Tuning a minibinder against a Hymenobacter DUF3168 protein

The target was a DUF3168 domain-containing protein from Hymenobacter.

Target sequence: MPDQPPLDSGAARIFAYLEDVVKRYSPIAHFQIGYPDEQAGAGNTPYPQVFLEAEMQIGEERPGLDTYQVALHVLSLPAEHGTNEGTRLQAGILATTGGYVEELVEILRLEEELTDVKKVSAVSLTDVSTDQASGWRVEISFTYPSAVNREALWSRYTPA

Starting binder sequence: SEETVDVLFEDGVIAEFTVRRPDNGLNFAVRRYRSPKSGDVYKVFFHFDSDDRVYMVIAVKIQ

Here is the predicted structure of the unmutated complex.
Amino acid sequence: MPDQPPLDSGAARIFAYLEDVVKRYSPIAHFQIGYPDEQAGAGNTPYPQVFLEAEMQIGEERPGLDTYQVALHVLSLPAEHGTNEGTRLQAGILATTGGYVEELVEILRLEEELTDVKKVSAVSLTDVSTDQASGWRVEISFTYPSAVNREALWSRYTPA
Amino acid sequence: SEETVDVLFEDGVIAEFTVRRPDNGLNFAVRRYRSPKSGDVYKVFFHFDSDDRVYMVIAVKIQ
Repeated sequence: MPDQPPLDSGAARIFAYLEDVVKRYSPIAHFQIGYPDEQAGAGNTPYPQVFLEAEMQIGEERPGLDTYQVALHVLSLPAEHGTNEGTRLQAGILATTGGYVEELVEILRLEEELTDVKKVSAVSLTDVSTDQASGWRVEISFTYPSAVNREALWSRYTPA
Repeated sequence: SEETVDVLFEDGVIAEFTVRRPDNGLNFAVRRYRSPKSGDVYKVFFHFDSDDRVYMVIAVKIQ
């Protein structure tokens, strides 16, 4: 069969964009996409890290403009923050990773193609994976134009 | 390659935009616009078809 033009996907663009943003954000040493039960543990994944949940919610604001909600886990370990007290160590990790969350959200607000960027929620996490990481699960919503490329569409669909 | 498109905003202002399909593979262009009448701020999305012509315009009020 003849080759088809590449499929443009809003979700694919959002995955790629979020990966690029996180990889260019120097405090984060590791990025991955997956399901929560696949989070790295007792292994070689460095911290601080971001885990993007592979499942996202996608809706339609209006024709041509879609809504997205994604969930990120921003996680770290005591050694990465230099704190040295038990409960204050946990609070320090949460404060620092919370700062990373706020900066990541601001970076998304600078994106020209996104609108209505909101931090929908942030829930603290402790004892994540066998690494016993701590941080935040943050839900972020925004809108993004439909990725449909009409040139590619008409190569795949014959109208009546 | 450039399209000139008039956009009518909800406050009655008509604004002219000159846009072209971006070189980065996106199917839309975006412009920021403040209405001189209302002061409202918009992001205006211009969607292109297969011949690089604008077929849909979406104005999103952001302020």

Every structure and every effect on binding described here came from computer modelling, not from measurement.

1. The first mutant combined V13T, in binder strand 2, with Y55T, in strand 5. V13 had no steady partner, while Y55 lay against target R150. Predicted affinity decreased, and the model could not place the binder reliably. Threonine may have been too short to reach R150, though either swap could have been responsible.

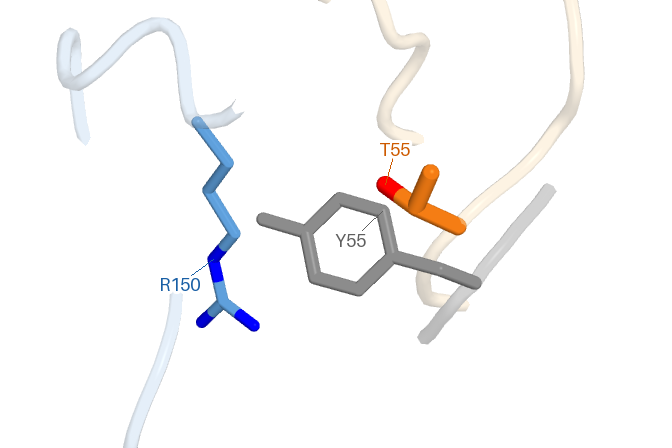
Binder swap Y55T beside target R150, with the old side chain gray, the new one orange and target residues blue. Each close-up shows one of several predicted models, with close polar atoms joined by dashes; the text counts only contacts that most of the models share.

2. Next came R21L and F28M. The binder's loop residue R21 hydrogen-bonded to target N149 and formed a salt bridge with E151; F28, in strand 3, rested on target E113, Y144 and P145. This mutant underperformed badly in silico, with no dependable docking. Losing a charge pair and a flat aromatic face together was the likely cause.

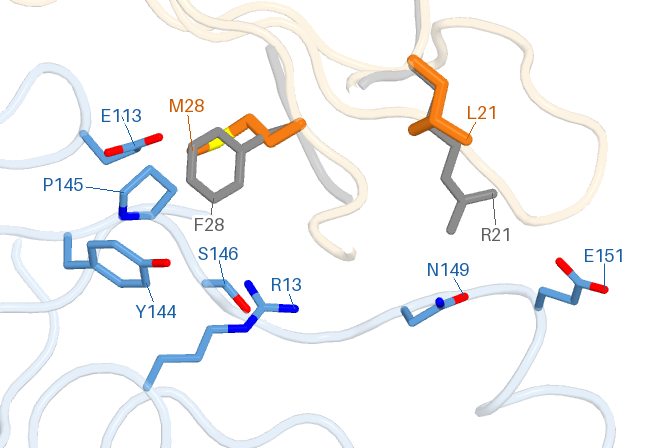
F28M and R21L, overlaid on the earlier pose, near target E113, Y144, P145, N149 and E151.

3. A15P changed a strand 2 residue with no steady contact, and N27D changed a loop residue that touched target A147 and hydrogen-bonded to R13 and the backbone of S146 and V148. Predicted affinity was essentially unchanged, so the starting design remained the incumbent. D27 formed a salt bridge with target R13, and binder S50 gained a hydrogen bond to E151. These gains were perhaps offset by the lost backbone bonds, binder L26 leaving R13, and binder D49 approaching the like-charged E151.

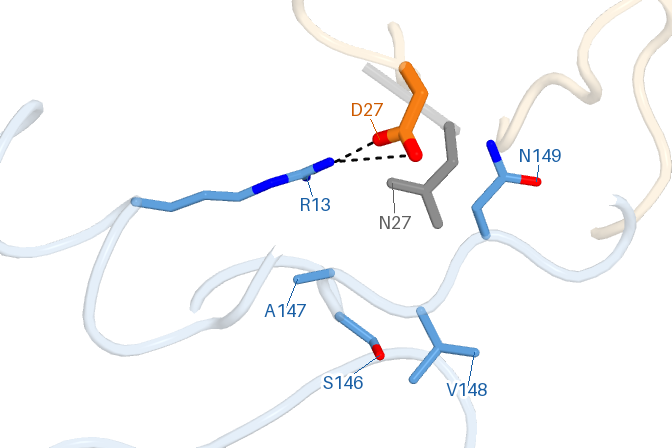
N27D with target R13, S146, A147 and V148.

4. This mutant carried R21L, F45M and Y55R. R21 had engaged target N149 and E151, F45 in strand 4 had covered T115 and P145, and Y55 had leaned on R150. It was expected to be a much weaker binder, and its placement was uncertain. Besides removing two rings and a salt bridge, the swaps may have set one arginine against another at target R150.

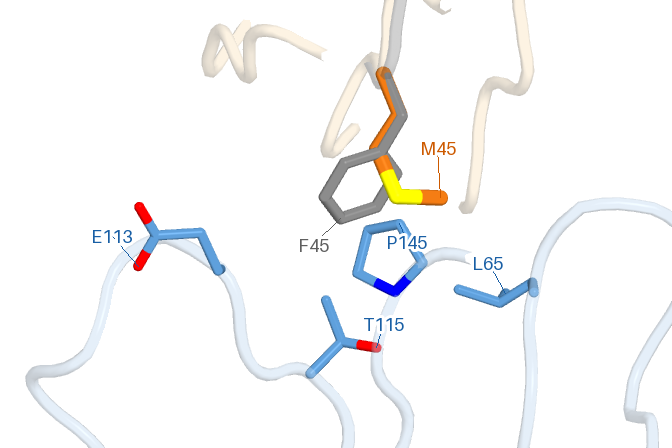
F45M, overlaid on the earlier pose, near target T115 and P145.

5. F45N and D49Y both altered strand 4, where F45 met target T115 and P145 and D49 met R150. The pair underperformed the incumbent in silico and gave no trustworthy arrangement. A small polar amide was probably a poor substitute for phenylalanine against a proline ring, although the bulk of Y49 may also have mattered.

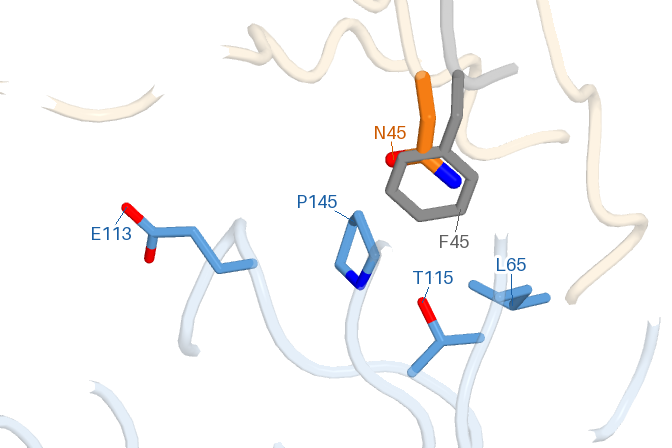
F45N near target T115 and P145.

6. F45A was paired with I58V, trimming both the ring over target T115 and P145 and the strand 5 side chain on R62, G64 and L65. Predicted affinity fell, and no clear binding mode emerged. Both swaps kept the side chains nonpolar but made them smaller, suggesting that this patch needed filling.

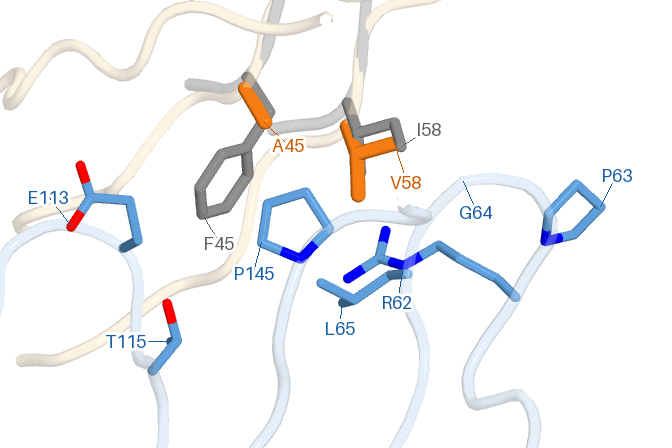
I58V and F45A near target R62, G64, L65, T115 and P145.

7. R21F replaced the partner of target N149 and E151, while F28Y added a hydroxyl to the ring on E113, Y144 and P145. A large decrease in predicted affinity followed. The model settled on no convincing complex, leaving both the lost charge and the added hydroxyl as suspects.

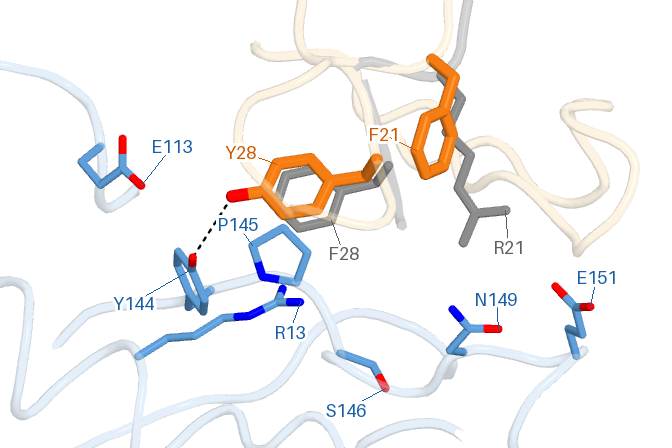
F28Y and R21F near target E113, Y144, P145, N149 and E151.

8. Here the swaps were R21E, D49N and Y55F. R21 had paired with target E151 and bonded to N149, and the other two residues had touched R150. The result was expected to be a weaker binder, and could not be docked with confidence. Glutamate facing target E151 could have turned attraction into repulsion, but the milder swaps were not tested separately.

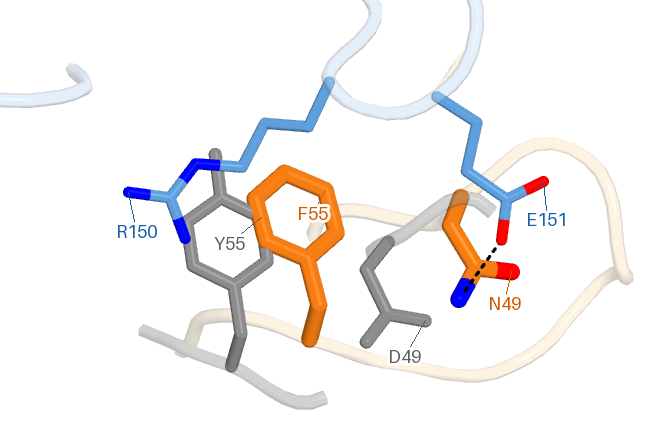
Y55F and D49N near target R150 and E151.

9. R21A and L26N changed two binder loop residues, the first bonded to target N149 and E151, the second nestled against R13. In silico, this mutant underperformed, and its position on the target was unresolved. Alanine could form no salt bridge, and asparagine probably suited the hydrocarbon stem of R13 less well than leucine did.

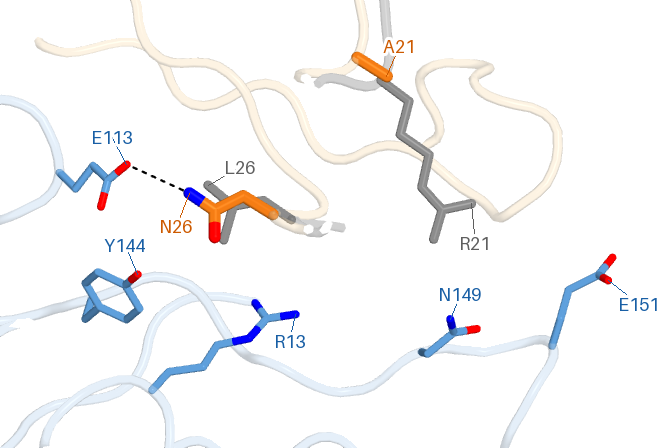
L26N and R21A near target R13, N149 and E151.

10. K43R and I58L were conservative swaps. K43, in strand 4, touched target T115 and hydrogen-bonded to the backbone of E111, E112 and L114; I58 lay on R62, G64 and L65. Predicted affinity decreased, with no reliable fit. Since charge and hydrophobicity were preserved, shape may have mattered: lysine's compact tip can sit among backbone carbonyls where arginine's broad one may not, and leucine branches differently from isoleucine.

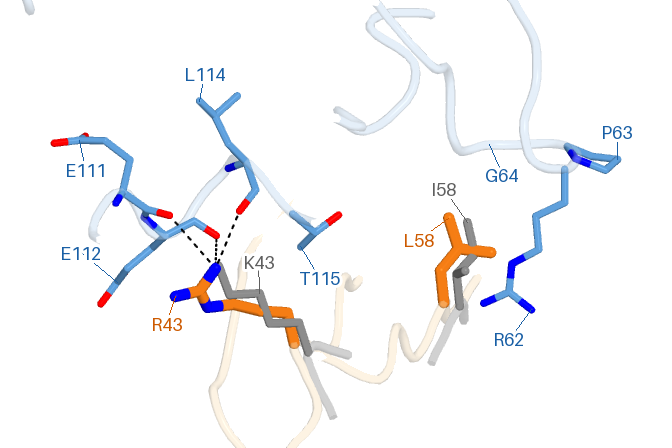
K43R and I58L near target R62, G64, E111, E112, L114 and T115.

11. E3Q neutralized a strand 1 residue with no steady contact, and M56R replaced a strand 5 residue touching target G64. Predicted affinity increased sharply, and this mutant became the incumbent. Q3 stayed clear of the target, while R56 lay along P63 and G64, despite the nearby positive charge of R150. Binder H47 also gained contact with target G64 and a hydrogen bond to the S146 backbone. Strand 4 may have seated better, or the less negative binder may have suited this acidic target; neither swap could be credited alone.

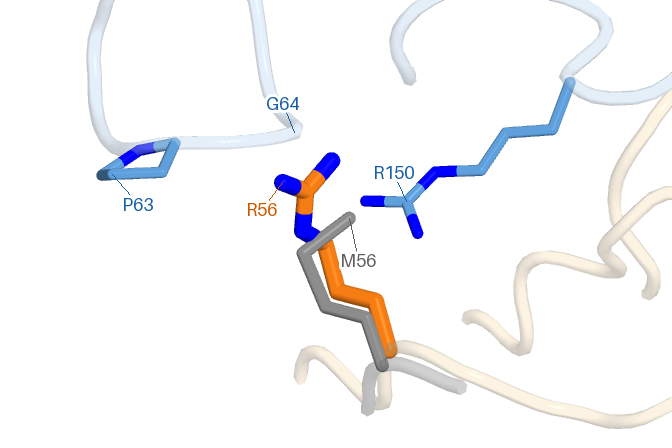
M56R with target P63, G64 and R150.

12. The next swaps were R21K and D49I. By now R21 only grazed target N149, while D49 still rested on R150. The mutant outperformed the incumbent in silico and replaced it. The binder shifted: I49 met target N149, and K21 sat near the like-charged R13. In the binder loop, N24 touched target Y17 and hydrogen-bonded to E113, and the G25 backbone bonded to R13, while N27 gave up its bonds to R13 and S146 and its contact with A147. The gain plausibly came from this reseating, which also showed that the original R21 salt bridge was dispensable here.

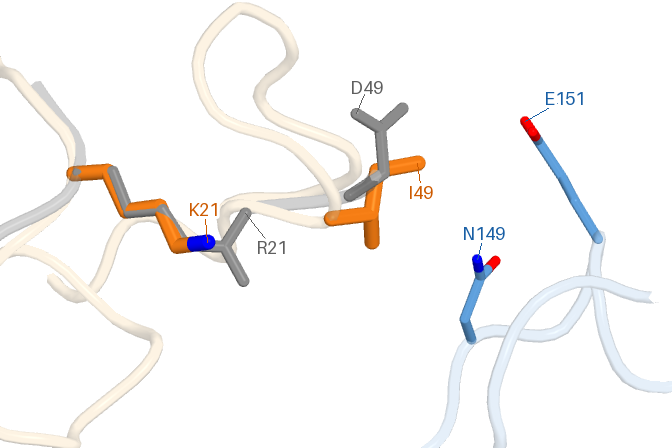
D49I and R21K near target N149 and E151, with the old binder overlaid on the new pose.

13. R53L and Y55L both changed strand 5. In the incumbent, R53 formed a salt bridge with target E151, and Y55 spread across N149, R150 and E151, bonding to the R150 backbone. This was expected to be a far weaker binder, and the model found no credible placement. Leucine could supply neither polar interaction, and leaving E151 without its partner may have been especially costly.

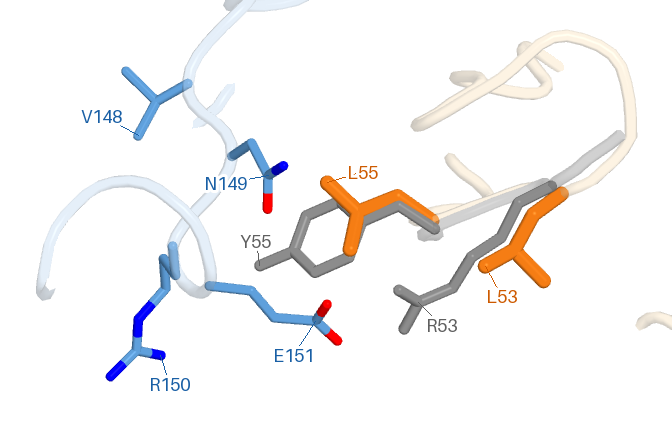
Y55L and R53L, overlaid on the earlier pose, near target N149, R150 and E151.

14. This mutant combined N27Q, Y55H and R56Y. N27 now hydrogen-bonded to target D8 and touched R13, Y55 covered N149 through E151, and R56 bonded to the S146 backbone. Predicted affinity dropped steeply. Q27 kept R13 but lost D8, H55 retained only N149 and R150, and Y56 merely brushed V148 and R150. Binder V30 gained contact with target E113, but L26 lost R13. A loosened binder loop may have compounded the lost hydrogen bonds.

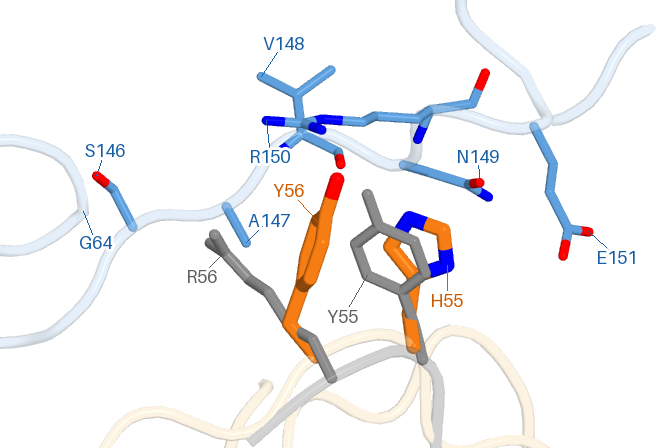
Y55H and R56Y with target S146, V148, N149, R150 and E151.

15. N27W was tried with V30S. N27 had engaged target D8 and R13, and V30, in strand 3, had only skimmed E112 and E113. The mutant underperformed by a wide margin in silico and had no well-defined pose. Tryptophan was probably too bulky for the asparagine's niche, though serine could also have weakened the strand.

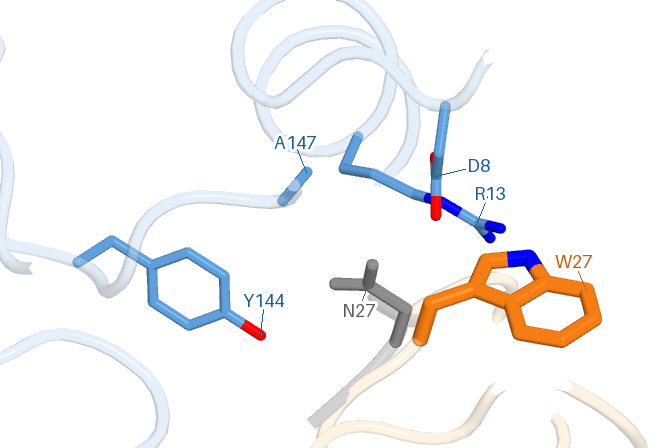
N27W, overlaid on the earlier pose, near target D8 and R13.

16. Y55T, R56M and A59M all fell in strand 5. Y55 had covered target N149 through E151, R56 had bonded to the S146 backbone, and A59 had scarcely reached R62. Predicted affinity increased, making this the incumbent. T55 had no steady contact, the restored M56 lay on target A147, and the M59 backbone hydrogen-bonded to R62. Binder F28 also gained contact with target A147, V30 met E113, and K43 bonded to T115. Closer seating of the sheet apparently outweighed losing the tyrosine. Y55T had also appeared in the first mutant, so its effect seemed to depend on the pose or the accompanying swaps.

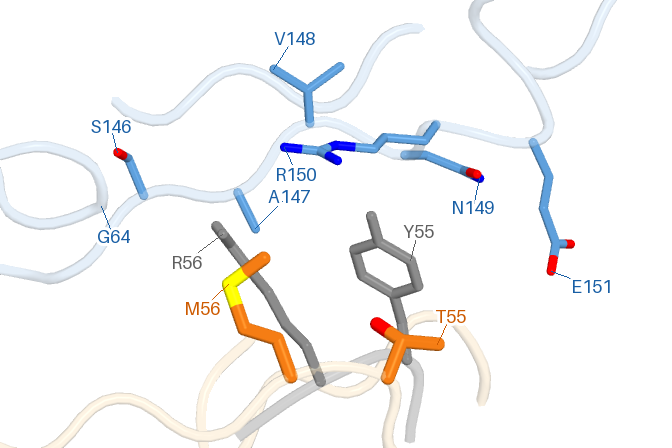
Y55T and R56M with target S146, A147, N149, R150 and E151.

17. N27Q, F28Y and I58M were made together. N27 bonded to target D8 and touched R13; F28 lay along Y144 through A147, with a backbone bond to Y144; I58 rested on G64 and P145. The mutant was expected to be a much weaker binder. Q27 again lost D8, Y28 bonded to the S146 backbone but left A147, and M58 kept the same partners. Binder L26, K43 and H47 lost, respectively, the R13 contact, the T115 bond and the A147 contact. Slightly longer side chains at 27 and 28 may have pried the surfaces apart.

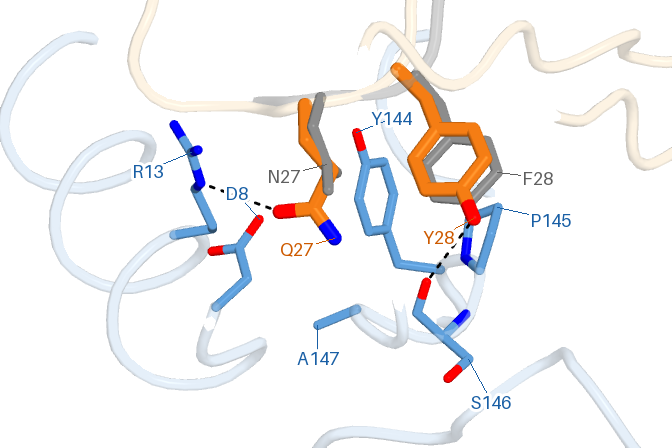
F28Y and N27Q with target D8, R13, Y144, P145, S146 and A147.

The best design overall was mutant 16, which carried E3Q, R21K, D49I, Y55T and A59M, with position 56 back at methionine. Its modelled interface was confident, and its predicted affinity was far above that of the start.

Final binder sequence: SEQTVDVLFEDGVIAEFTVRKPDNGLNFAVRRYRSPKSGDVYKVFFHFISDDRVTMVIMVKIQ

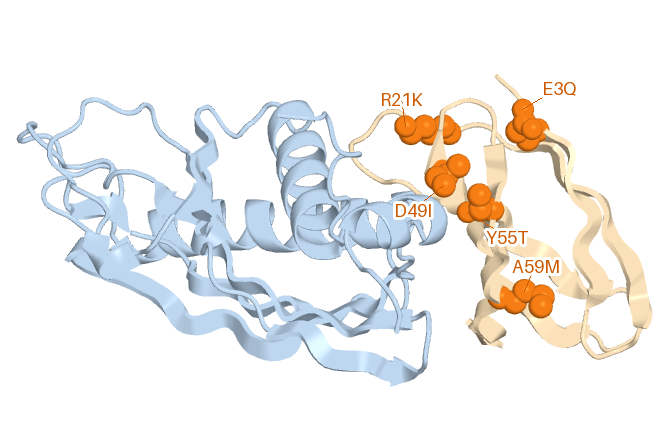
The final complex, with the target pale blue, the binder pale orange and side chains that differ from the start as orange spheres.

What this target wanted, according to the predictions, was a close-fitting nonpolar surface over its Y144 to A147 stretch. They favored phenylalanines at binder positions 28 and 45 against target Y144 and P145, isoleucine at 58 against G64 and P145, and H47 and M56 against A147. Binder I49 on target N149 and V60 on L65 extended that surface.

Around this core, the predictions favored well-placed polar groups: binder K43 bonding to target T115 and the E112 and L114 backbone, R32 and R53 pairing with E112 and E151, and backbone bonds from F28 and M59 to Y144 and R62. In the binder loop, they favored leucine at 26 against target R13 and Y17, N24 bonding to E113, and a short polar residue at 27 near D8 and R13.

The predictions disfavored mutants that replaced either phenylalanine, enlarged residue 27, reshaped K43 or I58, or removed the positive charge at 21 or 53, whereas positions 55 and 56 depended on context. Because every mutant combined swaps, these preferences remained inferences about individual residues.